Interviewer: The target is a WxcM-like protein from Bacteroides, possibly one domain of it: MIENDVVIGNNVTVKCGVQIWDGIELEDGVMVGANTTFTNDMYPRSKNREWKLLKTKVCKGASIGAGTTILPGLVIGENAMIGAGSVVTKSVPAGEIWVGNPAKFLRKIDEQ

The starting antibody Fv, numbered sequentially along each chain, is: VH: EVQLVESGGGLVQPGGSLRLSCAASGFTLSDYAIHWVRQAPGKGLEWVASIITELRMTYYADSVKGRFTISADTSKNTAYLQMNSLRAEDTAVYYCARNLTPALKRPFTPILYWGQGTLVTVSS VL: DIQMTQSPSSLSASVGDRVTITCRASQSIRYSLAWYQQKPGKAPKLLIYSADDLESGVPSRFSGSRSGTDFTLTISSLQPEDFATYYCQQNYNSLYTFGQGTKVEIK

Structure prediction before any mutation:
């Protein structure tokens, strides 16, 4: 499901069960695994004023493992990889692999 | 106390090059988005470029793409704007500016701190 | 690209007047709109962030509002020190676009 203010680049793959709302940008070559949740509230509350959601951006070539939760207002950096089932609470630098709940740095991509 | 101090402005001929510096104090420069914003004499504000060193991201306005390069030297807590192929319309006061929040927390937030600006004049 | 169309380009008002400046985004930017004040020869100063949140130290006569893609800066009772140029600016995407500015002159 994609809302009307969403920006999606070329060659983007969005697997089943992902909802893309108007605060989400997916750049070229992004892969979003099944049942990934882009939350639209940092802390669910009846008042929306504190959250005033900022755009969440998934940069070129990033891949997000299935069943991941991503908090609002974050950047997933270019070619970053998020492990399946992760809970992403901070922006992820380009070229890094993050996993877990909360997601934490595991290693750089292609650092043999 | 947060401070940003621009330097390197001056007079340059069209087609020339100039490098601006933005020395930061009171915070770690690499933790925040750093912007260059310019203002031509008697005109409005125009965003030029941004760097988010921690996230390894850079962005440019279309008017400067391919001519200007933003960079940072974290060991000197300093950002730079390398300006090549300068044109008369690049004449402006150039401000260095910093976002409200650290980039890992939220990368796209308003600008809070501004430097005093440095004048670049591109004239024959 | 997100364009920010600001109006009016200038206005004249008396001390005590209610002043309203508007800014329209070319697409939804949600609440990612800031207002800045700039006095001659000085760097801009942040007044309002997130469309309607007042920055610390800014007088309460300043307020912001949002209706869809239309944003408004209001000065409820204009003071002599409010003589300045005001800019809106979007921070929704990486391309931090400014409006063209509104010069407020005090009669």
């Amino acid at each position: 499901m994609i809302e009307n203010d969403v920006v999606i680049g070329n060659n983007v793959t969005v697997k089943c069960g992902v909802q893309i709302w108007d605060g989400i940008e997916l750049e070229d070559g992004v892969m979003v695994g099944a049942n990934t949740t882009f939350t639209n509230d940092m802390y669910p509350r009846s008042k929306n004023r504190e959250w005033k959601l900022l755009k969440t951006k998934v940069c070129k070539g990033a891949s997000i493992g299935a069943g991941t939760t991503i908090l609002p207002g974050l950047v997933i950096g270019e070619n970053a990889m998020i492990g399946a089932g992760s809970v992403v609470t901070k922006s992820v630098p380009a070229g890094e692999i993050w996993v877990g709940n909360p997601a934490k740095f595991l290693r750089k991509i292609d650092e043999q | 106390e947060v401070q940003l101090v621009e330097s390197g402005g001056g007079l340059v001929q069209p087609g020339g090059s100039l490098r601006l510096s933005c020395a930061a104090s009171g915070f770690t420069l690499s933790d925040y988005a750093i912007h260059w914003v310019r203002q031509a004499p008697g005109k409005g504000l125009e965003w030029v470029a941004s760097i988010i060193t921690e996230l390894r991201m850079t962005y440019y306005a279309d008017s400067v793409k391919g001519r200007f390069t933003i960079s940072a030297d974290t060991s000197k807590n300093t950002a730079y704007l390398q300006m090549n192929s300068l044109r008369a319309e690049d004449t402006a006061v150039y401000y260095c500016a910093r976002n409200l929040t650290p980039a890992l927390k939220r990368p796209f937030t308003p600008i809070l701190y501004w430097g005093q600006g440095t004048l670049v004049t591109v004239s024959s | 690209d997100i364009q920010m169309t600001q109006s009016p380009s200038s206005l004249s008002a008396s001390v005590g007047d209610r002043v309203t400046i508007t800014c329209r985004a070319s697409q939804s930017i949600r609440y990612s709109l800031a207002w800045y004040q700039q006095k001659p020869g000085k760097a801009p100063k942040l007044l309002i962030y997130s469309a309607d949140d007042l920055e610390s130290g800014v007088p309460s006569r300043f307020s912001g509002s949002r209706s869809g893609t239309d944003f408004t800066l209001t000065i409820s009772s204009l003071q002599p020190e409010d003589f300045a140029t005001y800019y809106c600016q979007q921070n929704y995407n990486s391309l931090y676009t400014f409006g063209q500015g509104t010069k407020v002159e005090i009669k």

How does it sit?

Designer: Every structure and binding effect here is predicted, not measured. Heavy CDR-H2 and CDR-H3 gather around target V75 and S91, with heavy R56 reaching target E96. The light chain surrounds target K52, which forms salt bridges with light D52 and D53, and also touches target D5, G23 and K55.

Interviewer: What does heavy Y59P, in CDR-H2, do?

Designer: The modelled interface deteriorates. The tyrosine only grazes target K57, so proline may be straining the backbone, but the mutant's placement is too uncertain to tell.

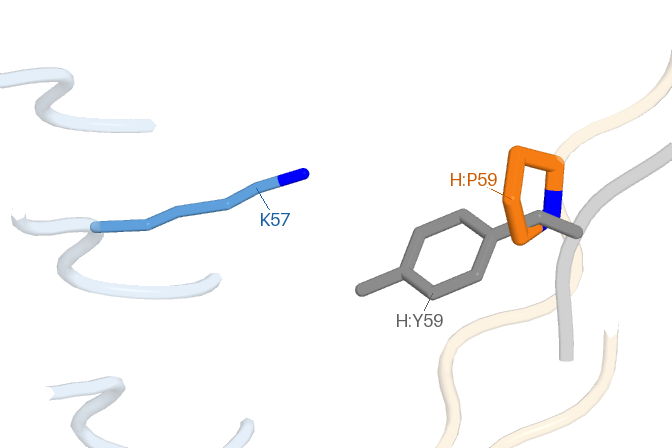
Heavy Y59P and target K57, with the old side chain gray, the new one orange and the target blue. Throughout, dashed lines are the polar contacts of just the one model drawn; some don't hold up in repeat predictions, and the text doesn't count them.

Interviewer: And heavy Y59L with light R30S, in CDR-L1?

Designer: That is expected to reduce affinity. Light R30 rests against target G23, which a short serine may not reach. With no reliable pose, either mutation could be responsible.

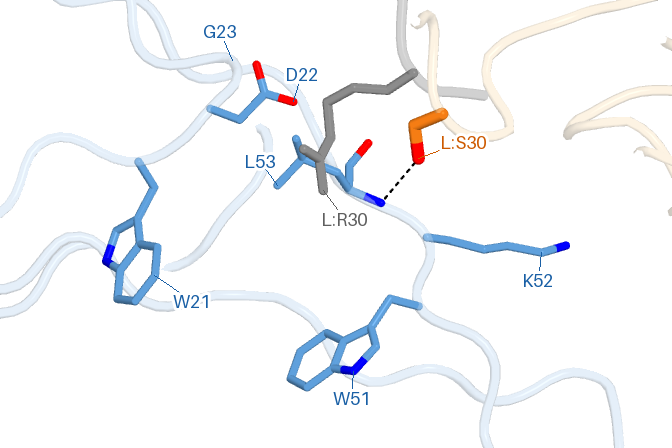
Light R30S with target D22, G23 and W51.

Interviewer: What about light Y31S with light Y92N, in CDR-L1 and CDR-L3?

Designer: The pair is expected to hurt. These tyrosines lie against target K52 and K55, respectively. The new contacts are uncertain, but small polar residues probably cover lysine's long hydrocarbon stem less well than rings do.

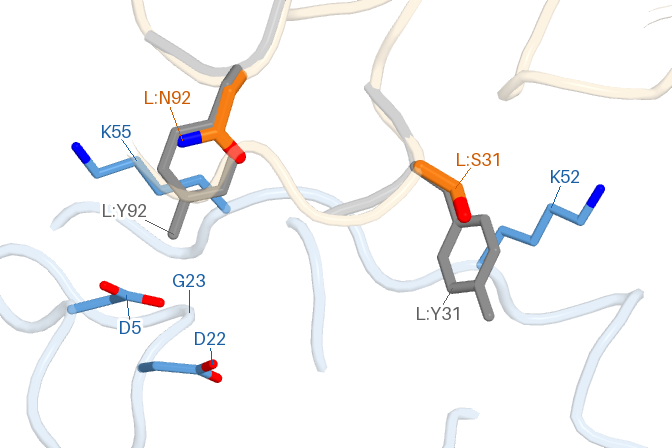
Light Y31S and Y92N, overlaid on the starting pose, with target K52 and K55.

Interviewer: Heavy R56M with heavy Y59D, both in CDR-H2?

Designer: Predicted affinity falls. Heavy R56 forms a salt bridge with target E96 and a hydrogen bond to target A94's backbone, despite the like-charged target K108 nearby. Methionine's side chain can replace neither bond, though the aspartate could also matter and the pose is unresolved.

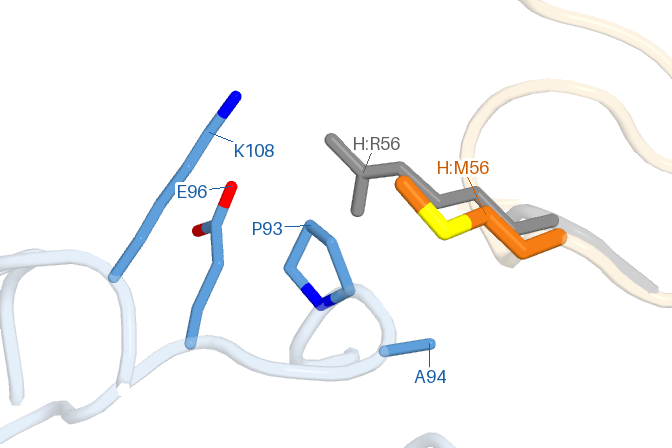
Heavy R56M with target A94, E96 and K108.

Interviewer: Heavy L55K alone, in the same loop?

Designer: The modelled interface gets worse. Leucine nestles against target V75, S91 and P93. The mutant cannot be placed reliably, but a charge plausibly suits this largely nonpolar patch poorly.

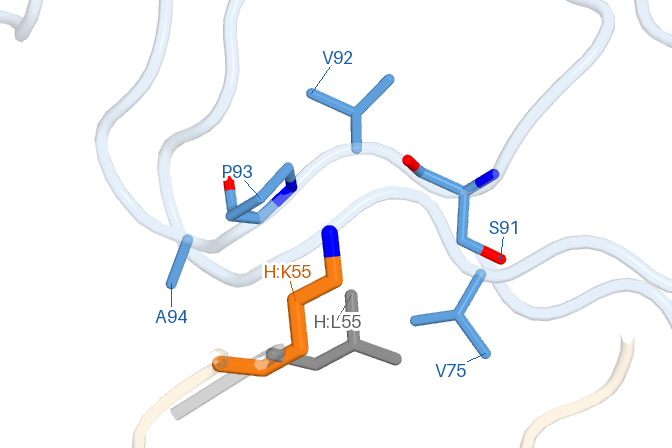
Heavy L55K, overlaid on the starting pose, with target V75, S91 and P93.

Interviewer: How about heavy R106Y, in CDR-H3, with light Y31G?

Designer: Together they are expected to reduce affinity. Heavy R106 leans on target L54, and glycine removes the light-chain ring beside target K52. No dependable pose emerges to separate the effects.

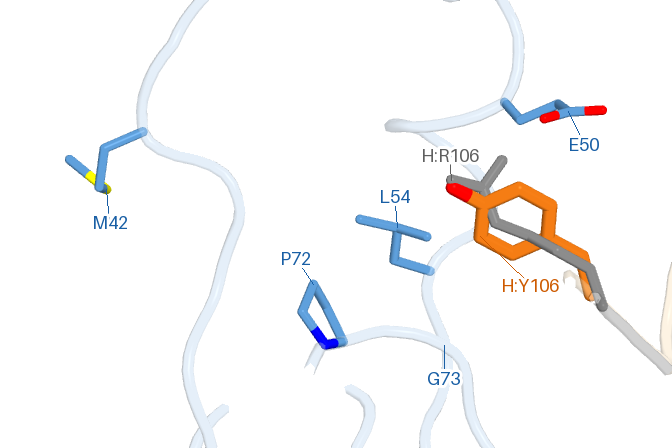
Heavy R106Y with target E50, L54 and G73.

Interviewer: Heavy L104I, in CDR-H3, with light S32A, in CDR-L1?

Designer: Predicted binding is essentially unchanged, so the starting design stays. The leucine touches target S91, while the serine has no steady partner. Both swaps are conservative, which may explain it, although this pose is also uncertain.

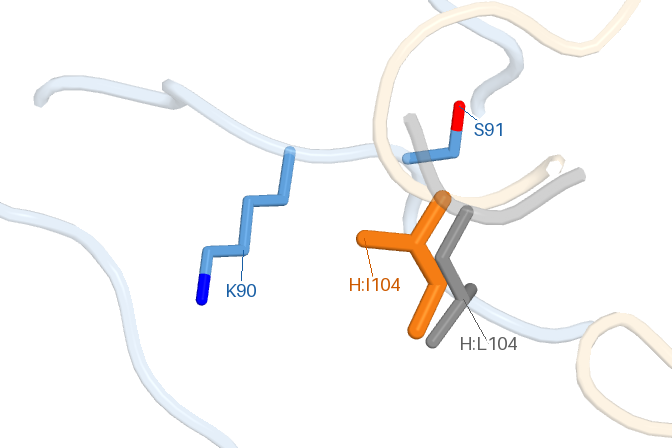
Heavy L104I with target K90 and S91.

Interviewer: Heavy Y59F with heavy L104T?

Designer: These are expected to hurt. One removes a hydroxyl from the ring near target K57, and the other shortens the side chain against target S91. Without a trustworthy pose, the cause stays open.

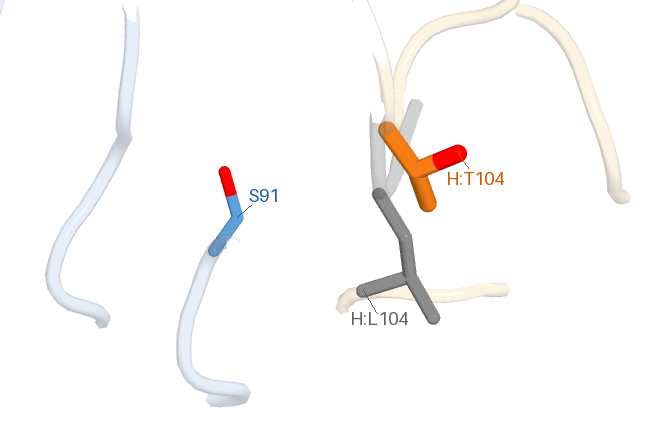
Heavy L104T with target S91.

Interviewer: Light Y31R with light S50R, in CDR-L2?

Designer: The modelled interface deteriorates. Both original residues touch target K52, and light S50 also makes a backbone hydrogen bond with it. Arginines could repel that lysine, though the mutant's geometry is unclear.

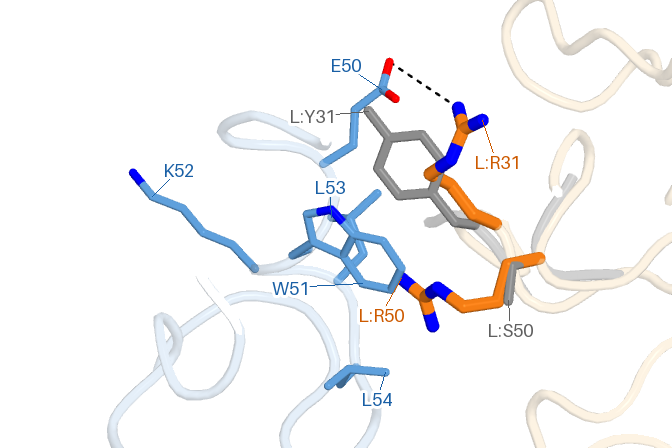
Light Y31R and S50R with target W51, K52 and L53.

Interviewer: Heavy R106Y with light Y31W?

Designer: The modelled interface improves, making this mutant the current lead. Heavy Y106 keeps arginine's contact with target L54, adds target L53, and both touches and hydrogen-bonds to target E50. Light W31 still lies against target K52. The same heavy mutation fares worse with glycine at light 31, suggesting that the large ring matters, but neither mutation appears alone.

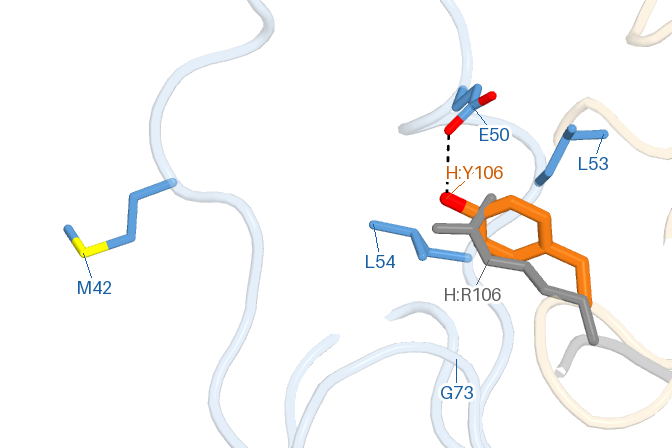
Heavy R106Y with target E50, L53 and L54.

Interviewer: On that design, heavy Y106F with heavy P107R, both in CDR-H3?

Designer: Expected affinity drops sharply. Phenylalanine lacks the hydroxyl for bonding to target E50, and arginine replaces a rigid, nonpolar proline resting on target V75. Either might contribute, and the pose is unresolved.

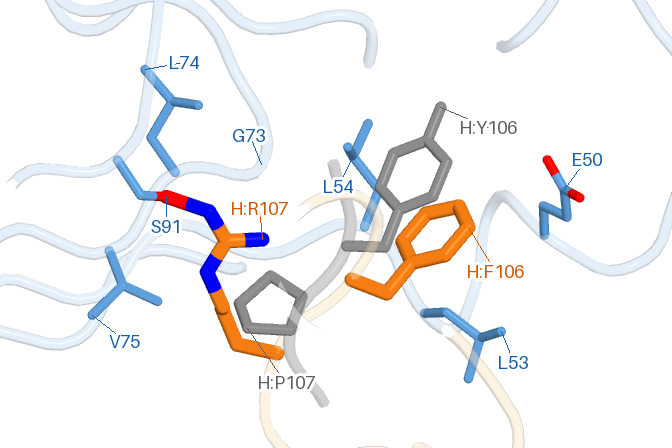
Heavy Y106F and P107R with target E50, L54 and V75.

Interviewer: And heavy Y106F with heavy R56D?

Designer: This is expected to hurt badly. Besides losing the hydroxyl, it puts a negative charge where arginine pairs with target E96. Repulsion is plausible, but there is no reliable pose, and phenylalanine's share is unknown.

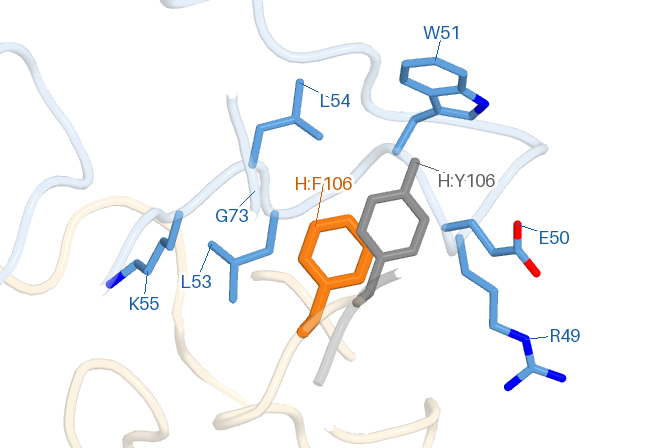
Heavy Y106F with target E50, L53 and L54.

Interviewer: Heavy P107R with light R30Y?

Designer: The modelled interface deteriorates greatly. In the current lead, light R30 lies against target D5, D22 and G23, an acidic patch that should suit its charge. Tyrosine gives up that charge, while heavy P107R again removes the proline on target V75. The mutant's placement is too doubtful to apportion blame.

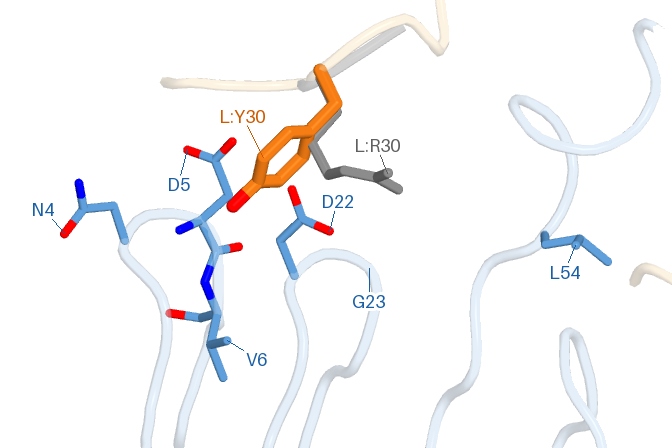
Light R30Y, overlaid on the current lead's pose, with target D5, D22 and G23.

Interviewer: Light S28Y alone, in CDR-L1?

Designer: It is expected to enhance affinity, and the mutant becomes the current lead. The serine by now only brushes target D5, whereas tyrosine lies against it and hydrogen-bonds to target D22, presumably thanks to its longer reach. Heavy Y106 meanwhile trades target E50 and L53 for K55 and V75, so its E50 bond appears dispensable.

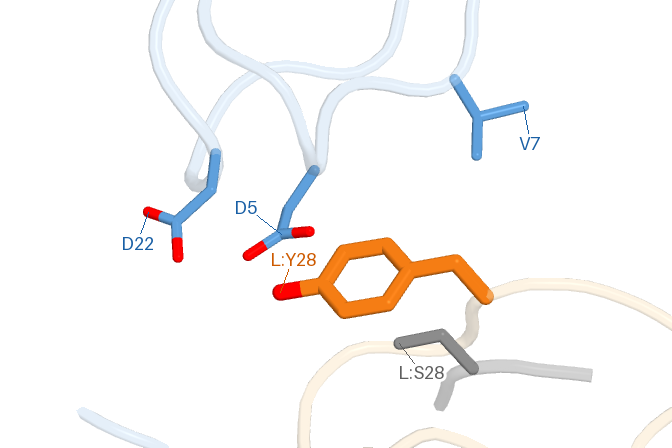
Light S28Y with target D5, V7 and D22.

Interviewer: Heavy L104E with light S94Q, in CDR-L3?

Designer: The modelled interface improves greatly, and both are carried forward. Heavy L104 only skims target S91 in the current lead, while glutamate rests against target K90 and makes backbone hydrogen bonds with S91. Its charge may suit the lysine, though no salt bridge is predicted. Light Q94 turns serine's faint contact with target E27 and K57 into a hydrogen bond to K57.

Heavy K105 also gains contact with target L54 and a backbone bond with S91, and heavy Y106 reaches target G73. Heavy R56 loses some packing against target E96, and light R30 loses a bond to target L54's backbone. Neither mutation can take sole credit.

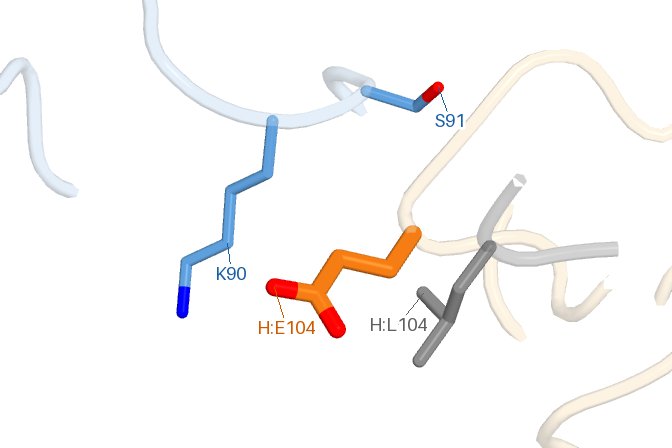
Heavy L104E with target K90 and S91.

Interviewer: Which design is best overall?

Designer: That last mutant, carrying heavy L104E and R106Y with light S28Y, Y31W and S94Q. It is predicted to bind far better than the start, with moderate confidence in its interface: VH: EVQLVESGGGLVQPGGSLRLSCAASGFTLSDYAIHWVRQAPGKGLEWVASIITELRMTYYADSVKGRFTISADTSKNTAYLQMNSLRAEDTAVYYCARNLTPAEKYPFTPILYWGQGTLVTVSS VL: DIQMTQSPSSLSASVGDRVTITCRASQYIRWSLAWYQQKPGKAPKLLIYSADDLESGVPSRFSGSRSGTDFTLTISSLQPEDFATYYCQQNYNQLYTFGQGTKVEIK

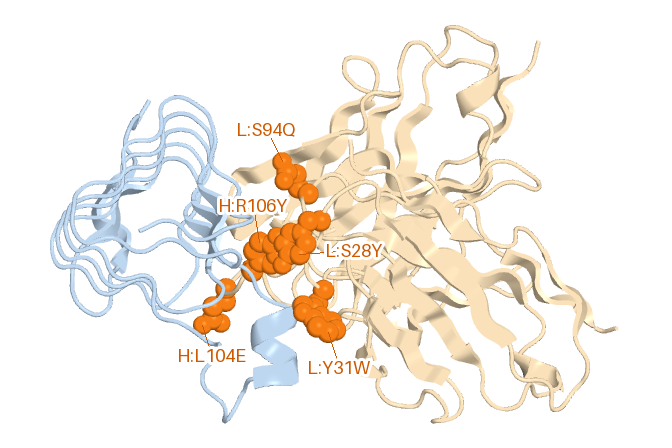
The final complex, with the target pale blue, the binder pale orange and the changed side chains as orange spheres.

Interviewer: What does this target want from a binder?

Designer: The predictions favor nonpolar heavy L55, M57 and P107 around target V75, heavy Y106 across target L54, K55 and G73, and positive heavy R56 by target E96. They favor CDR-H3 making backbone bonds with target S91, with heavy E104 beside target K90.

On the light chain, they favor a large ring at 31 and acidic D52 and D53 around target K52, plus Y92 against target K55. Light Y28 and R30 supply a hydrogen bond and a salt bridge to target D22, and light Q94 bonds to target K57.

They disfavor positive charges facing target V75 or K52, shrinking the light-chain rings, and replacing heavy R56, heavy Y59 or light R30. Most of those warnings come from paired mutations with uncertain poses, so they are tentative for any single position.